The starting design is a 72-residue minibinder that lays its first helix across a helical face of its target, an ECF-subfamily RNA polymerase sigma-70 factor from Pedobacter cryoconitis.

Target sequence: MQNVHDDKELFAQIVNGDRKSFDLLFLKYHTALIGFCKSGGCEENDAEDAVSDLFLDLWLRRSTIAIHTSLRAYLYAALRNKINNLYRNNQGISYLTTEYADQLPDADLSRPDEKLFLKDRTKMIEYIITGLPEQTKIVFLLKWKHHLSDKEIAETLNKSLPTVRTMVYRAILYIRDKITFVK

Starting design: PEVDITIPPEFPAFAYVLARRAIRLVKREYPDADLQVYVRRRGDGTDYVRVIINPPDGRRRVREFDFAELMQ

A model of the two together, with the target as the first chain:
Amino acid sequence: MQNVHDDKELFAQIVNGDRKSFDLLFLKYHTALIGFCKSGGCEENDAEDAVSDLFLDLWLRRSTIAIHTSLRAYLYAALRNKINNLYRNNQGISYLTTEYADQLPDADLSRPDEKLFLKDRTKMIEYIITGLPEQTKIVFLLKWKHHLSDKEIAETLNKSLPTVRTMVYRAILYIRDKITFVK
Amino acid sequence: PEVDITIPPEFPAFAYVLARRAIRLVKREYPDADLQVYVRRRGDGTDYVRVIINPPDGRRRVREFDFAELMQ
């Protein structure tokens, strides 16, 4: 079953007041949405509160919510808005709240052991992600970790589709350049 | 501050959403308290959230929220 097809059916049932469909949607997205918050530096309890509040708002407003691109794009955009409101005067969550900043926190651990690079490609990709410019990091996470389309990313980030396509292209080049350290 | 949530497996995922809402309401009055949160069902079938509030310098307190209250 395709995720888009299931989401459309689930939301239609949620609009009709079906709580089982709400539970299925919550279970489908909860872990991924928490992970997205935490990747931006959000503390565990704040992430849980934001995601839970998002789903409560979805339920309470189910009859009036306008879905433009997809339910997934709506969820990620709404989550970003809730995190922005929670940290309005806080500068600790840069990639979720700072669209103009292109810097990552310096988590510069000196290069990992070469043995680690040889044994775990997942760990290498996670290391490369920590080195991404902030705008590139959010686009990469949404595209490859959270499986959003370019159109869905544009809605989530409130950016034009051409801008997002450029950001996706730049993310691909950055990661490819970091991986080509092999001869 | 610590927050422990206990939801028996017979409750739907929606119960977790309501438990988190109850936590937010309690933290407005007790921001530094440790919370123990239980989702329970009364003998009459009413579902509710019970929050045990342990302030660092204060007495233990208990707040209860019916699901119906939290859904408003």
């Amino acid at each position: 079953m395709q995720n888009v097809h299931d989401d459309k059916e689930l939301f239609a049932q949620i609009v009709n007041g079906d709580r089982k469909s709400f539970d299925l949607l919550f279970l489908k997205y909860h872990t991924a949405l928490i992970g997205f918050c935490k990747s931006g530096g959000c503390e565990e309890n704040d992430a849980e509160d934001a995601v839970s509040d998002l789903f409560l708002d979805l339920w309470l407003r189910r009859s009036t919510i306008a879905i433009h691109t997809s339910l997934r794009a709506y969820l990620y955009a709404a989550l970003r808005n809730k995190i922005n409101n929670l940290y309005r005067n806080n500068q600790g969550i840069s990639y979720l709240t700072t669209e103009y900043a292109d810097q990552l926190p310096d988590a510069d651990l000196s290069r990992p052991d070469e043995k680690l690079f040889l044994k775990d490609r997942t760990k290498m990709i996670e290391y490369i992600i920590t080195g991404l410019p902030e705008q590139t990091k959010i686009v990469f996470l949404l595209k490859w970790k959270h499986h959003l389309s370019d159109k869905e990313i544009a809605e989530t980030l409130n950016k034009s589709l051409p801008t997002v396509r450029t950001m996706v292209y730049r993310a691909i080049l950055y990661i490819r350049d970091k991986i080509t350290f092999v001869k | 501050p610590e927050v422990d949530i206990t939801i028996p497996p017979e409750f739907p995922a929606f119960a977790y959403v309501l438990a988190r809402r109850a936590i937010r309401l309690v933290k407005r009055e007790y921001p530094d308290a440790d919370l123990q949160v239980y989702v329970r069902r009364r003998g009459d079938g009413t579902d509710y959230v019970r929050v045990i509030i342990n302030p660092p310098d204060g007495r233990r307190r208990v707040r209860e929220f019916d699901f119906a209250e939290l859904m408003q």

Every structure and binding outcome described here is computed, and none is measured.

At one end of the binder's helix, Ala13, Phe14 and Val17 settle into a largely hydrophobic patch formed by the target's Phe22, Phe26, Leu27, Leu56 and Trp59, with Asp23 at its edge. The binder's Tyr16 touches the target's Phe26 and hydrogen bonds to Glu48, while its Arg21 lies against Leu56. The remaining surface is acidic, and here the binder's Arg20 and Arg24 form salt bridges with the target's Asp49 and Asp53, respectively. Each variant is built on, and compared with, the best design so far, called the template.

What happens on changing alanine 13 to lysine? Predicted affinity is about the same, and the template stays. Like alanine, lysine rests against the target's Asp23, Phe26 and Leu27, and it adds a hydrogen bond to Asp23 involving the backbone. The site appears to have room for a long side chain without rewarding it here.

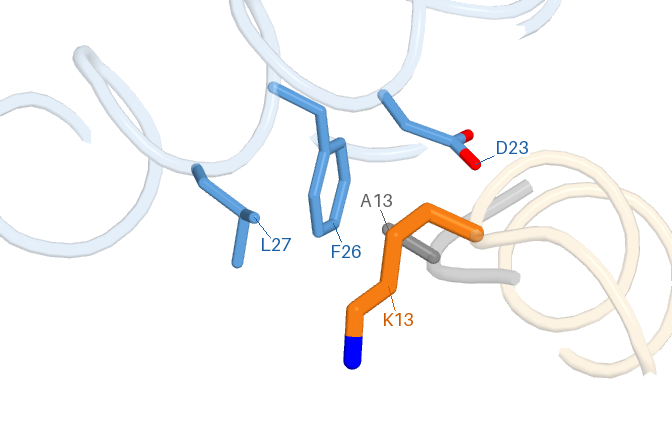
Alanine 13 to lysine, with the old side chain gray, the new one orange, and the target's Asp23, Phe26 and Leu27 blue. The close-ups each come from a single predicted structure, whose polar contacts are dashed; the text follows the consensus of the predictions, so the two can differ.

How does arginine 20 to leucine fare? It comes out far behind in the prediction. Arginine reaches the backbone of the target's Asn45, lies along Glu48 and Ser52, and pairs with Asp49. With leucine, the model cannot place the binder reliably. A shorter, branched side chain may be unable to span this polar surface.

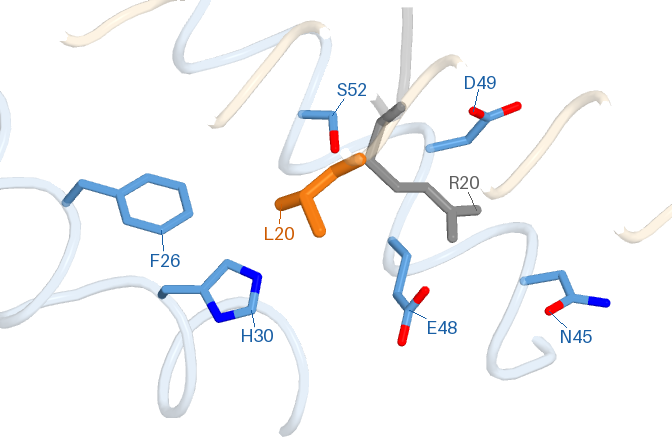
Arginine 20 to leucine, beside the target's Phe26, His30, Asn45, Glu48, Asp49 and Ser52.

And arginine 21 to lysine? The modelled interface improves, and this variant becomes the template. Both side chains are positive and both lean on the target's Leu56, so the contacts do not explain the gain. Perhaps the slimmer lysine fits more easily beside a hydrophobic neighbour.

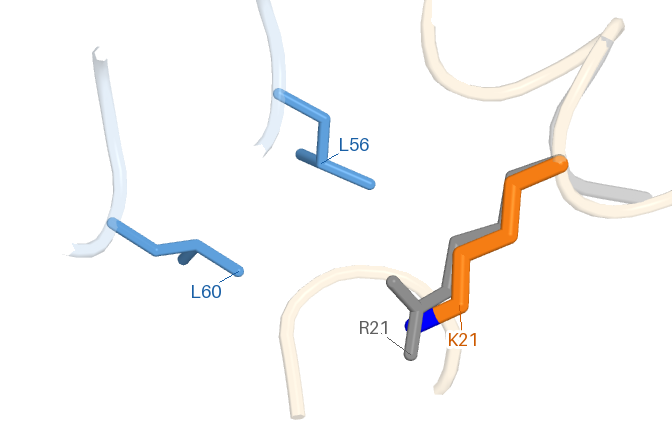
Arginine 21 to lysine, near the target's Leu56 and Leu60.

What about the same exchange one position earlier, arginine 20 to lysine? This variant is inferior by the score. Lysine keeps the salt bridge to the target's Asp49 and touches Ser52, but gives up Asn45 and Glu48. Other contacts shift too: the binder's Met71 gains the target's Trp59 as its Phe14 loses it. Charge alone seems a poor substitute for arginine's reach and broad, flat tip.

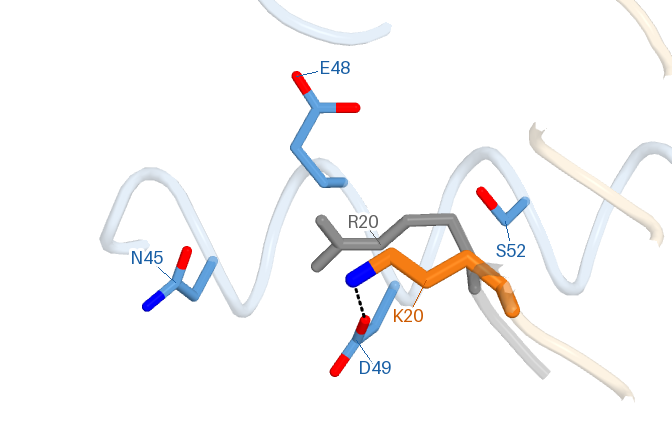
Arginine 20 to lysine, facing the target's Asn45, Glu48, Asp49 and Ser52.

What if alanine 13 to lysine is combined with phenylalanine 14 to leucine? The pair comes out ahead in the prediction, and both changes enter the template. Lys13 adds the target's Leu27, which alanine does not reach in the preceding template. Leu14 keeps the target's Phe22 and Trp59 while letting go of Arg19 and Asp23. A smaller hydrophobe may nestle better between those rings, but leucine is never tested alone, so the credit stays with the pair.

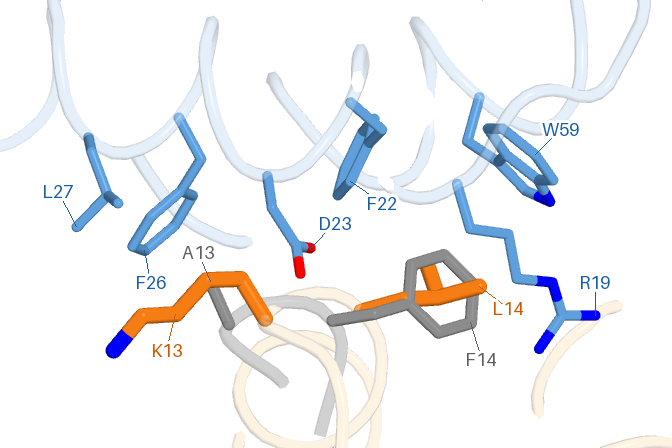
Alanine 13 to lysine and phenylalanine 14 to leucine, with the target's Arg19, Phe22, Asp23, Phe26, Leu27 and Trp59.

What comes of proline 12 to isoleucine, in the loop just before the helix? Predicted affinity is much lower. Proline only grazes the target's Asp23, whereas isoleucine makes a backbone hydrogen bond with it. Further along, however, the binder's Arg24 loses contacts with the target's Asp49, Ser52 and Asp53. Proline's rigid ring may help set the lie of the whole helix.

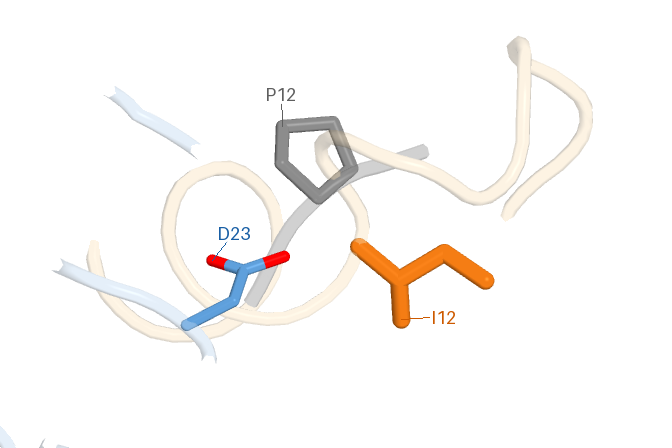
Proline 12 to isoleucine, next to the target's Asp23.

Where does arginine 24 to glutamine leave the design? It draws level in the prediction, so arginine stays. Arginine forms a salt bridge with the target's Asp53, hydrogen bonds to Ser52 and touches Asp49. Glutamine still touches Asp49 and offers Asp53 a neutral hydrogen bond, which suggests that a polar donor can do this job without a charge.

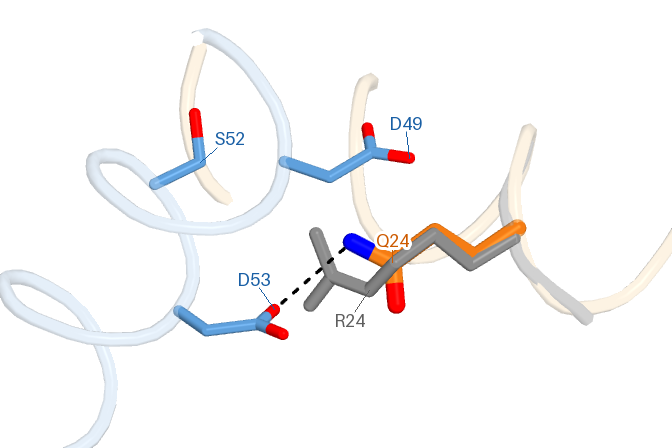
Arginine 24 to glutamine, opposite the target's Asp49, Ser52 and Asp53.

How does the model treat lysine 13 to arginine? It finds the variant less likely to bind. Arginine keeps the backbone hydrogen bond to the target's Asp23 and the contacts with Phe26 and Leu27, and the binder's Arg24 even gains a hydrogen bond to the target's Asp49 backbone. Nothing in these contacts accounts for the decline.

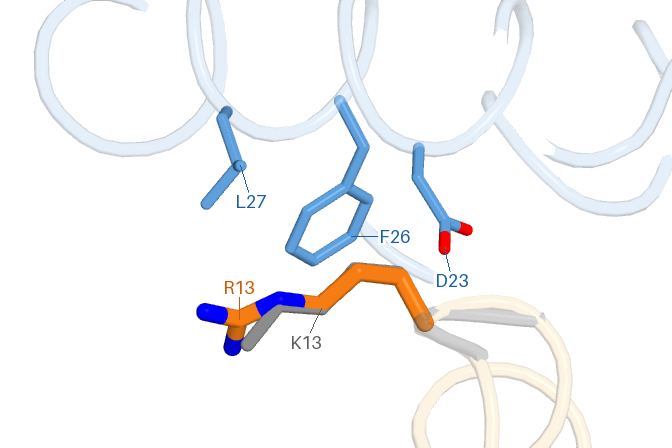
Lysine 13 to arginine, against the target's Asp23, Phe26 and Leu27.

What does leucine 14 to tryptophan do? The modelled interface deteriorates sharply. Leucine sits against the target's Phe22 and Trp59, whereas tryptophan keeps Phe22 but trades Trp59 for Arg19 and Asp23. The binder's Arg24 also loses contacts with the target's Ser52 and Asp53. A site that accepts leucine or phenylalanine may be too tight for a double ring, which could nudge the helix out of place.

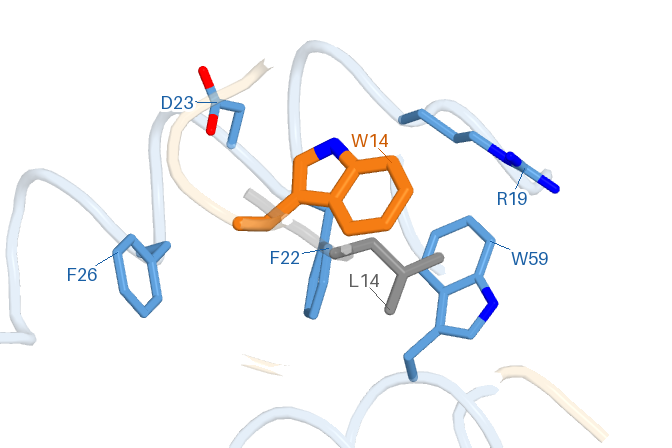
Leucine 14 to tryptophan, among the target's Arg19, Phe22, Asp23, Phe26 and Trp59.

And lysine 13 to leucine together with arginine 24 to leucine? The variant is far inferior by the score. Leu13 keeps all of lysine's contacts. Leu24 touches only the target's Asp49, losing Ser52 and Asp53, and a new salt bridge from the binder's Lys27 to Asp49 does not compensate. A greasy side chain among carboxylates is the likelier culprit, although neither change is isolated.

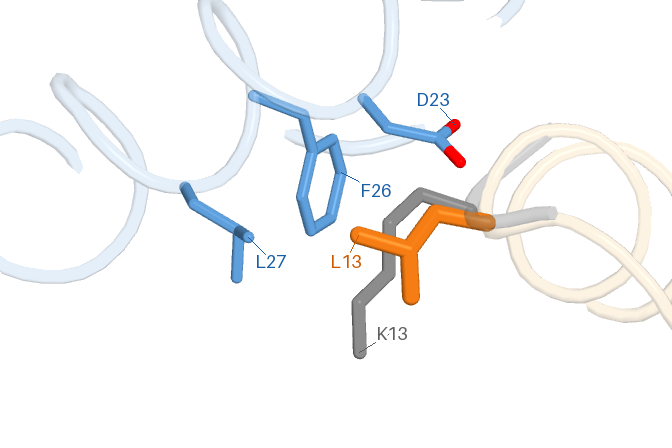
Lysine 13 to leucine, one change of the pair, with the target's Asp23, Phe26 and Leu27.

Now, what of arginine 20 to tryptophan? Predicted affinity is higher, and this variant is the new template. Arginine, in the preceding template, pairs with the target's Asp49 and touches Ser52. Tryptophan gives up the salt bridge but spreads across Asn45, Glu48, Asp49 and Ser52, and the binder's Val3 now meets Asn45 too. Given the leucine and lysine results, broad coverage seems to matter more here than either charge or hydrophobicity alone.

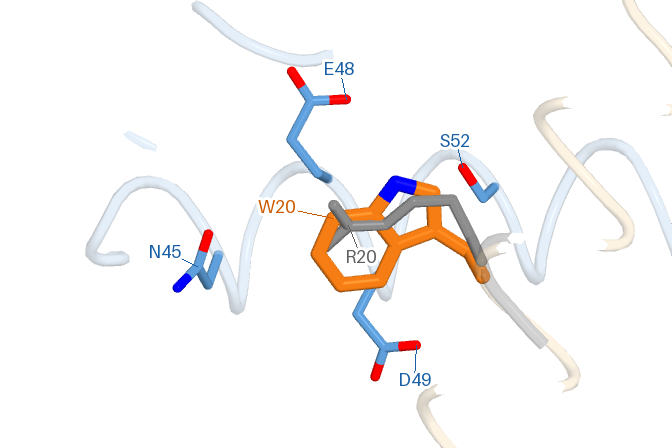
Arginine 20 to tryptophan, over the target's Asn45, Glu48, Asp49 and Ser52.

What follows from leucine 18 to arginine? The binder is much less likely to bind, by the model. Leucine only brushes the target's Leu56, yet with arginine no trustworthy arrangement of the complex emerges. So light a contact explains little. Leucine may support the binder's own fold, or a charge may be unwelcome so near the hydrophobic patch.

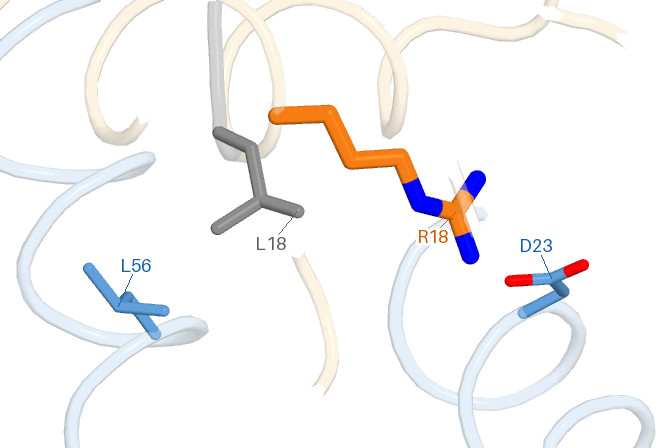
Leucine 18 to arginine, with the target's Asp23 and Leu56.

How do valine 3 to glutamine and methionine 71 to asparagine fare together? They come out behind in the prediction. On the binder's first strand, Gln3 replaces valine's nonpolar contact with the target's Asn45 by a hydrogen bond. On its second helix, Asn71 hydrogen bonds to the target's Trp59 but abandons methionine's contact with Leu60. Exposed hydrogen bonds compete with water and may not repay the lost packing, though either change could be responsible.

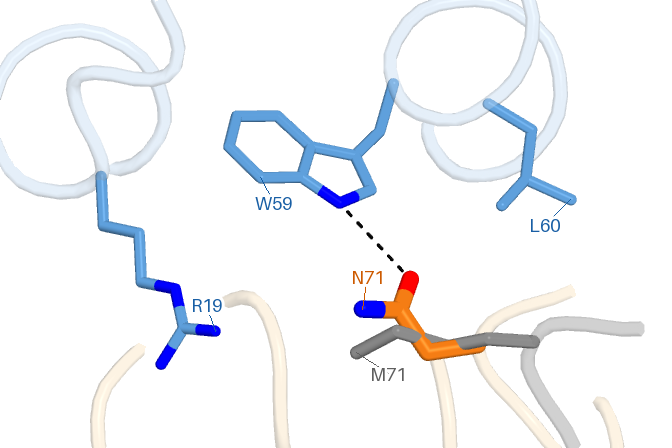
Methionine 71 to asparagine, one change of the pair, near the target's Arg19, Trp59 and Leu60.

What about valine 3 to isoleucine? The modelled interface is essentially unchanged, and valine remains. Both side chains rest on the target's Asn45, and isoleucine's extra carbon finds no new partner at this edge of the interface.

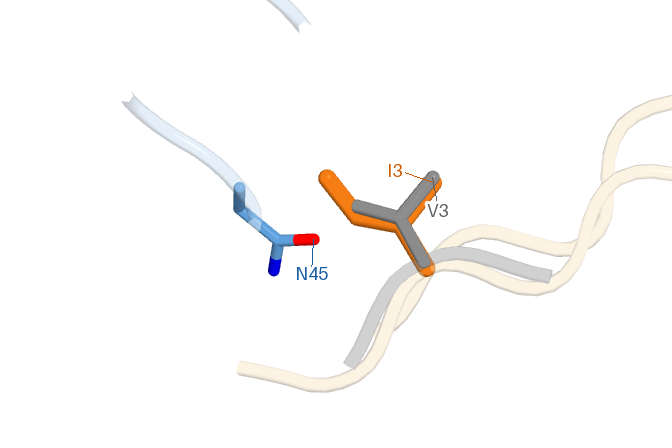
Valine 3 to isoleucine, beside the target's Asn45.

What is the effect of valine 17 to glycine with leucine 70 to tyrosine? Predicted affinity is far lower. Val17 is surrounded by the target's Phe22, Phe26, Ser52, Phe55 and Leu56, while Leu70 just skims Leu56. With both replaced, the model finds no dependable placement. Glycine would empty a hydrophobic pocket and loosen the helix, a plausible cause, but the bulkier tyrosine may contribute.

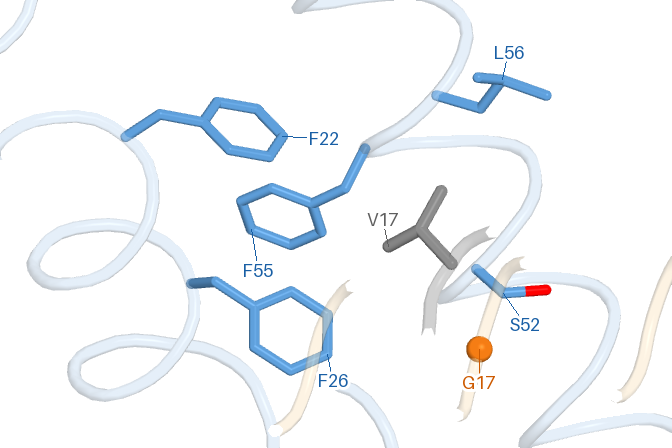
Valine 17 to glycine, one change of the pair, amid the target's Phe22, Phe26, Ser52, Phe55 and Leu56.

And tryptophan 20 to asparagine? The variant falls far behind in the prediction. Of the surface tryptophan covers, asparagine keeps only the target's Ser52, through a hydrogen bond. The binder's Val3 also loses the target's Asn45, and its Val17 loses Phe22 and Phe55. The short side chains tried here, polar or nonpolar, fare worst, which again points to size and reach.

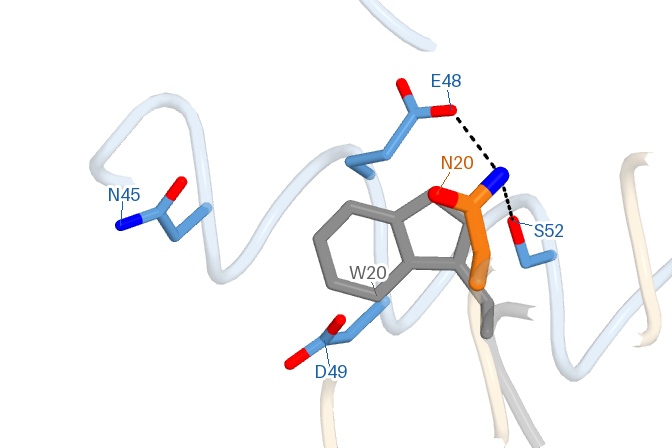
Tryptophan 20 to asparagine, facing the target's Asn45, Glu48, Asp49 and Ser52.

What does lysine 13 to arginine do now that the template carries Trp20? The two are about equal by the score, and lysine stays. As before, arginine reproduces lysine's contacts with the target's Asp23, Phe26 and Leu27. The earlier penalty may depend on the surrounding design, but arginine shows no advantage in either setting.

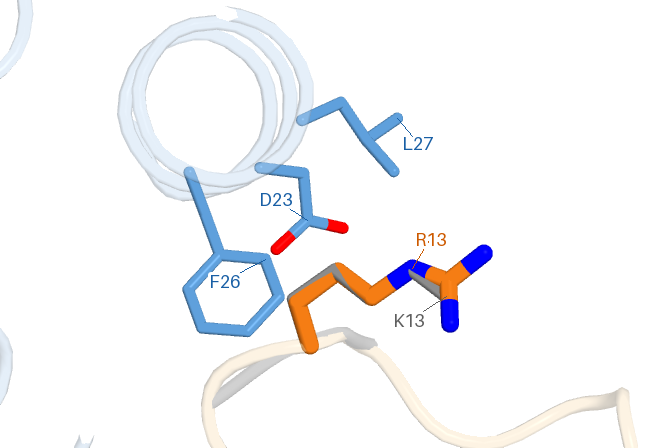
Lysine 13 to arginine in the Trp20 template, with the target's Asp23, Phe26 and Leu27.

What happens with valine 17 to isoleucine? Predicted affinity holds steady, and the template is kept. Isoleucine meets the same target residues as valine: Phe22, Phe26, Ser52, Phe55 and Leu56. Meanwhile the binder's Leu18 gains the target's Leu56 and its Leu14 loses Trp59. The pocket seems to take either branched hydrophobe about equally well.

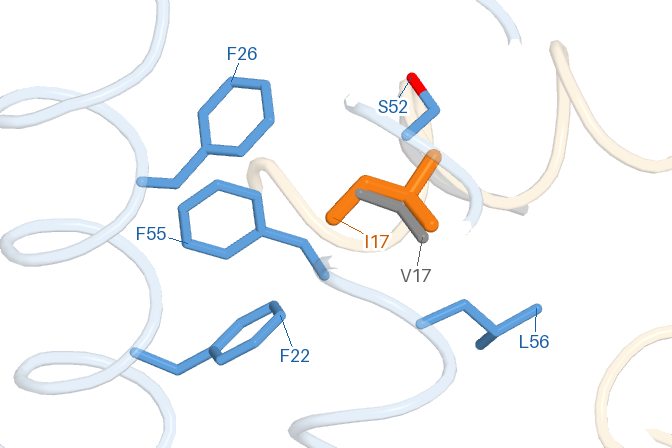
Valine 17 to isoleucine, amid the target's Phe22, Phe26, Ser52, Phe55 and Leu56.

The best design overall carries alanine 13 to lysine, phenylalanine 14 to leucine, arginine 20 to tryptophan and arginine 21 to lysine. It comes out far ahead of the start in the prediction, and its interface is modelled with confidence.

Final design: PEVDITIPPEFPKLAYVLAWKAIRLVKREYPDADLQVYVRRRGDGTDYVRVIINPPDGRRRVREFDFAELMQ

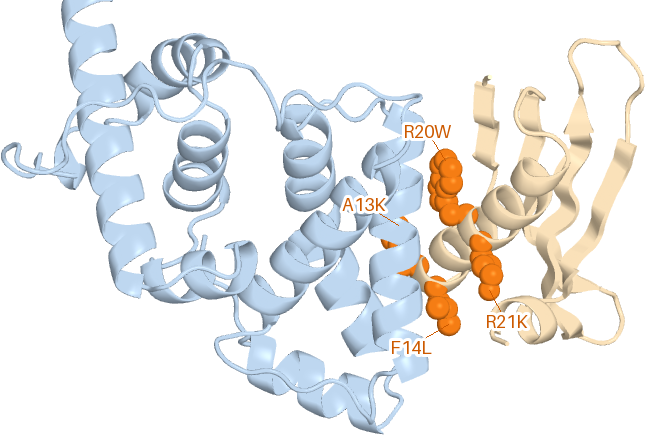
The final complex, with the target pale blue, the binder pale orange, and side chains that differ from the start as orange spheres.

So what does this target want from a binder? The predictions favor a helix that fills its hydrophobic patch with moderately sized side chains: valine or isoleucine at binder position 17, and leucine at 14 against the target's Phe22 and Trp59. Lysines suit positions 13 and 21, where their carbon chains can lie on hydrophobic target residues. On the acidic side, the model prefers broad tryptophan at 20, spanning the target's Asn45, Glu48, Asp49 and Ser52, and a hydrogen bond donor, arginine or glutamine, at 24 facing Asp53. The binder's Tyr16, never varied, still links the target's Phe26 and Glu48.

The predictions argue against short side chains at binder position 20, tryptophan at 14, and replacing Pro12 with isoleucine or Leu18 with arginine, however little those two touch the target. Less certainly, because the evidence comes from paired changes, they also disfavor glycine at 17, leucine at 24, and polar replacements for the binder's Val3 and Met71.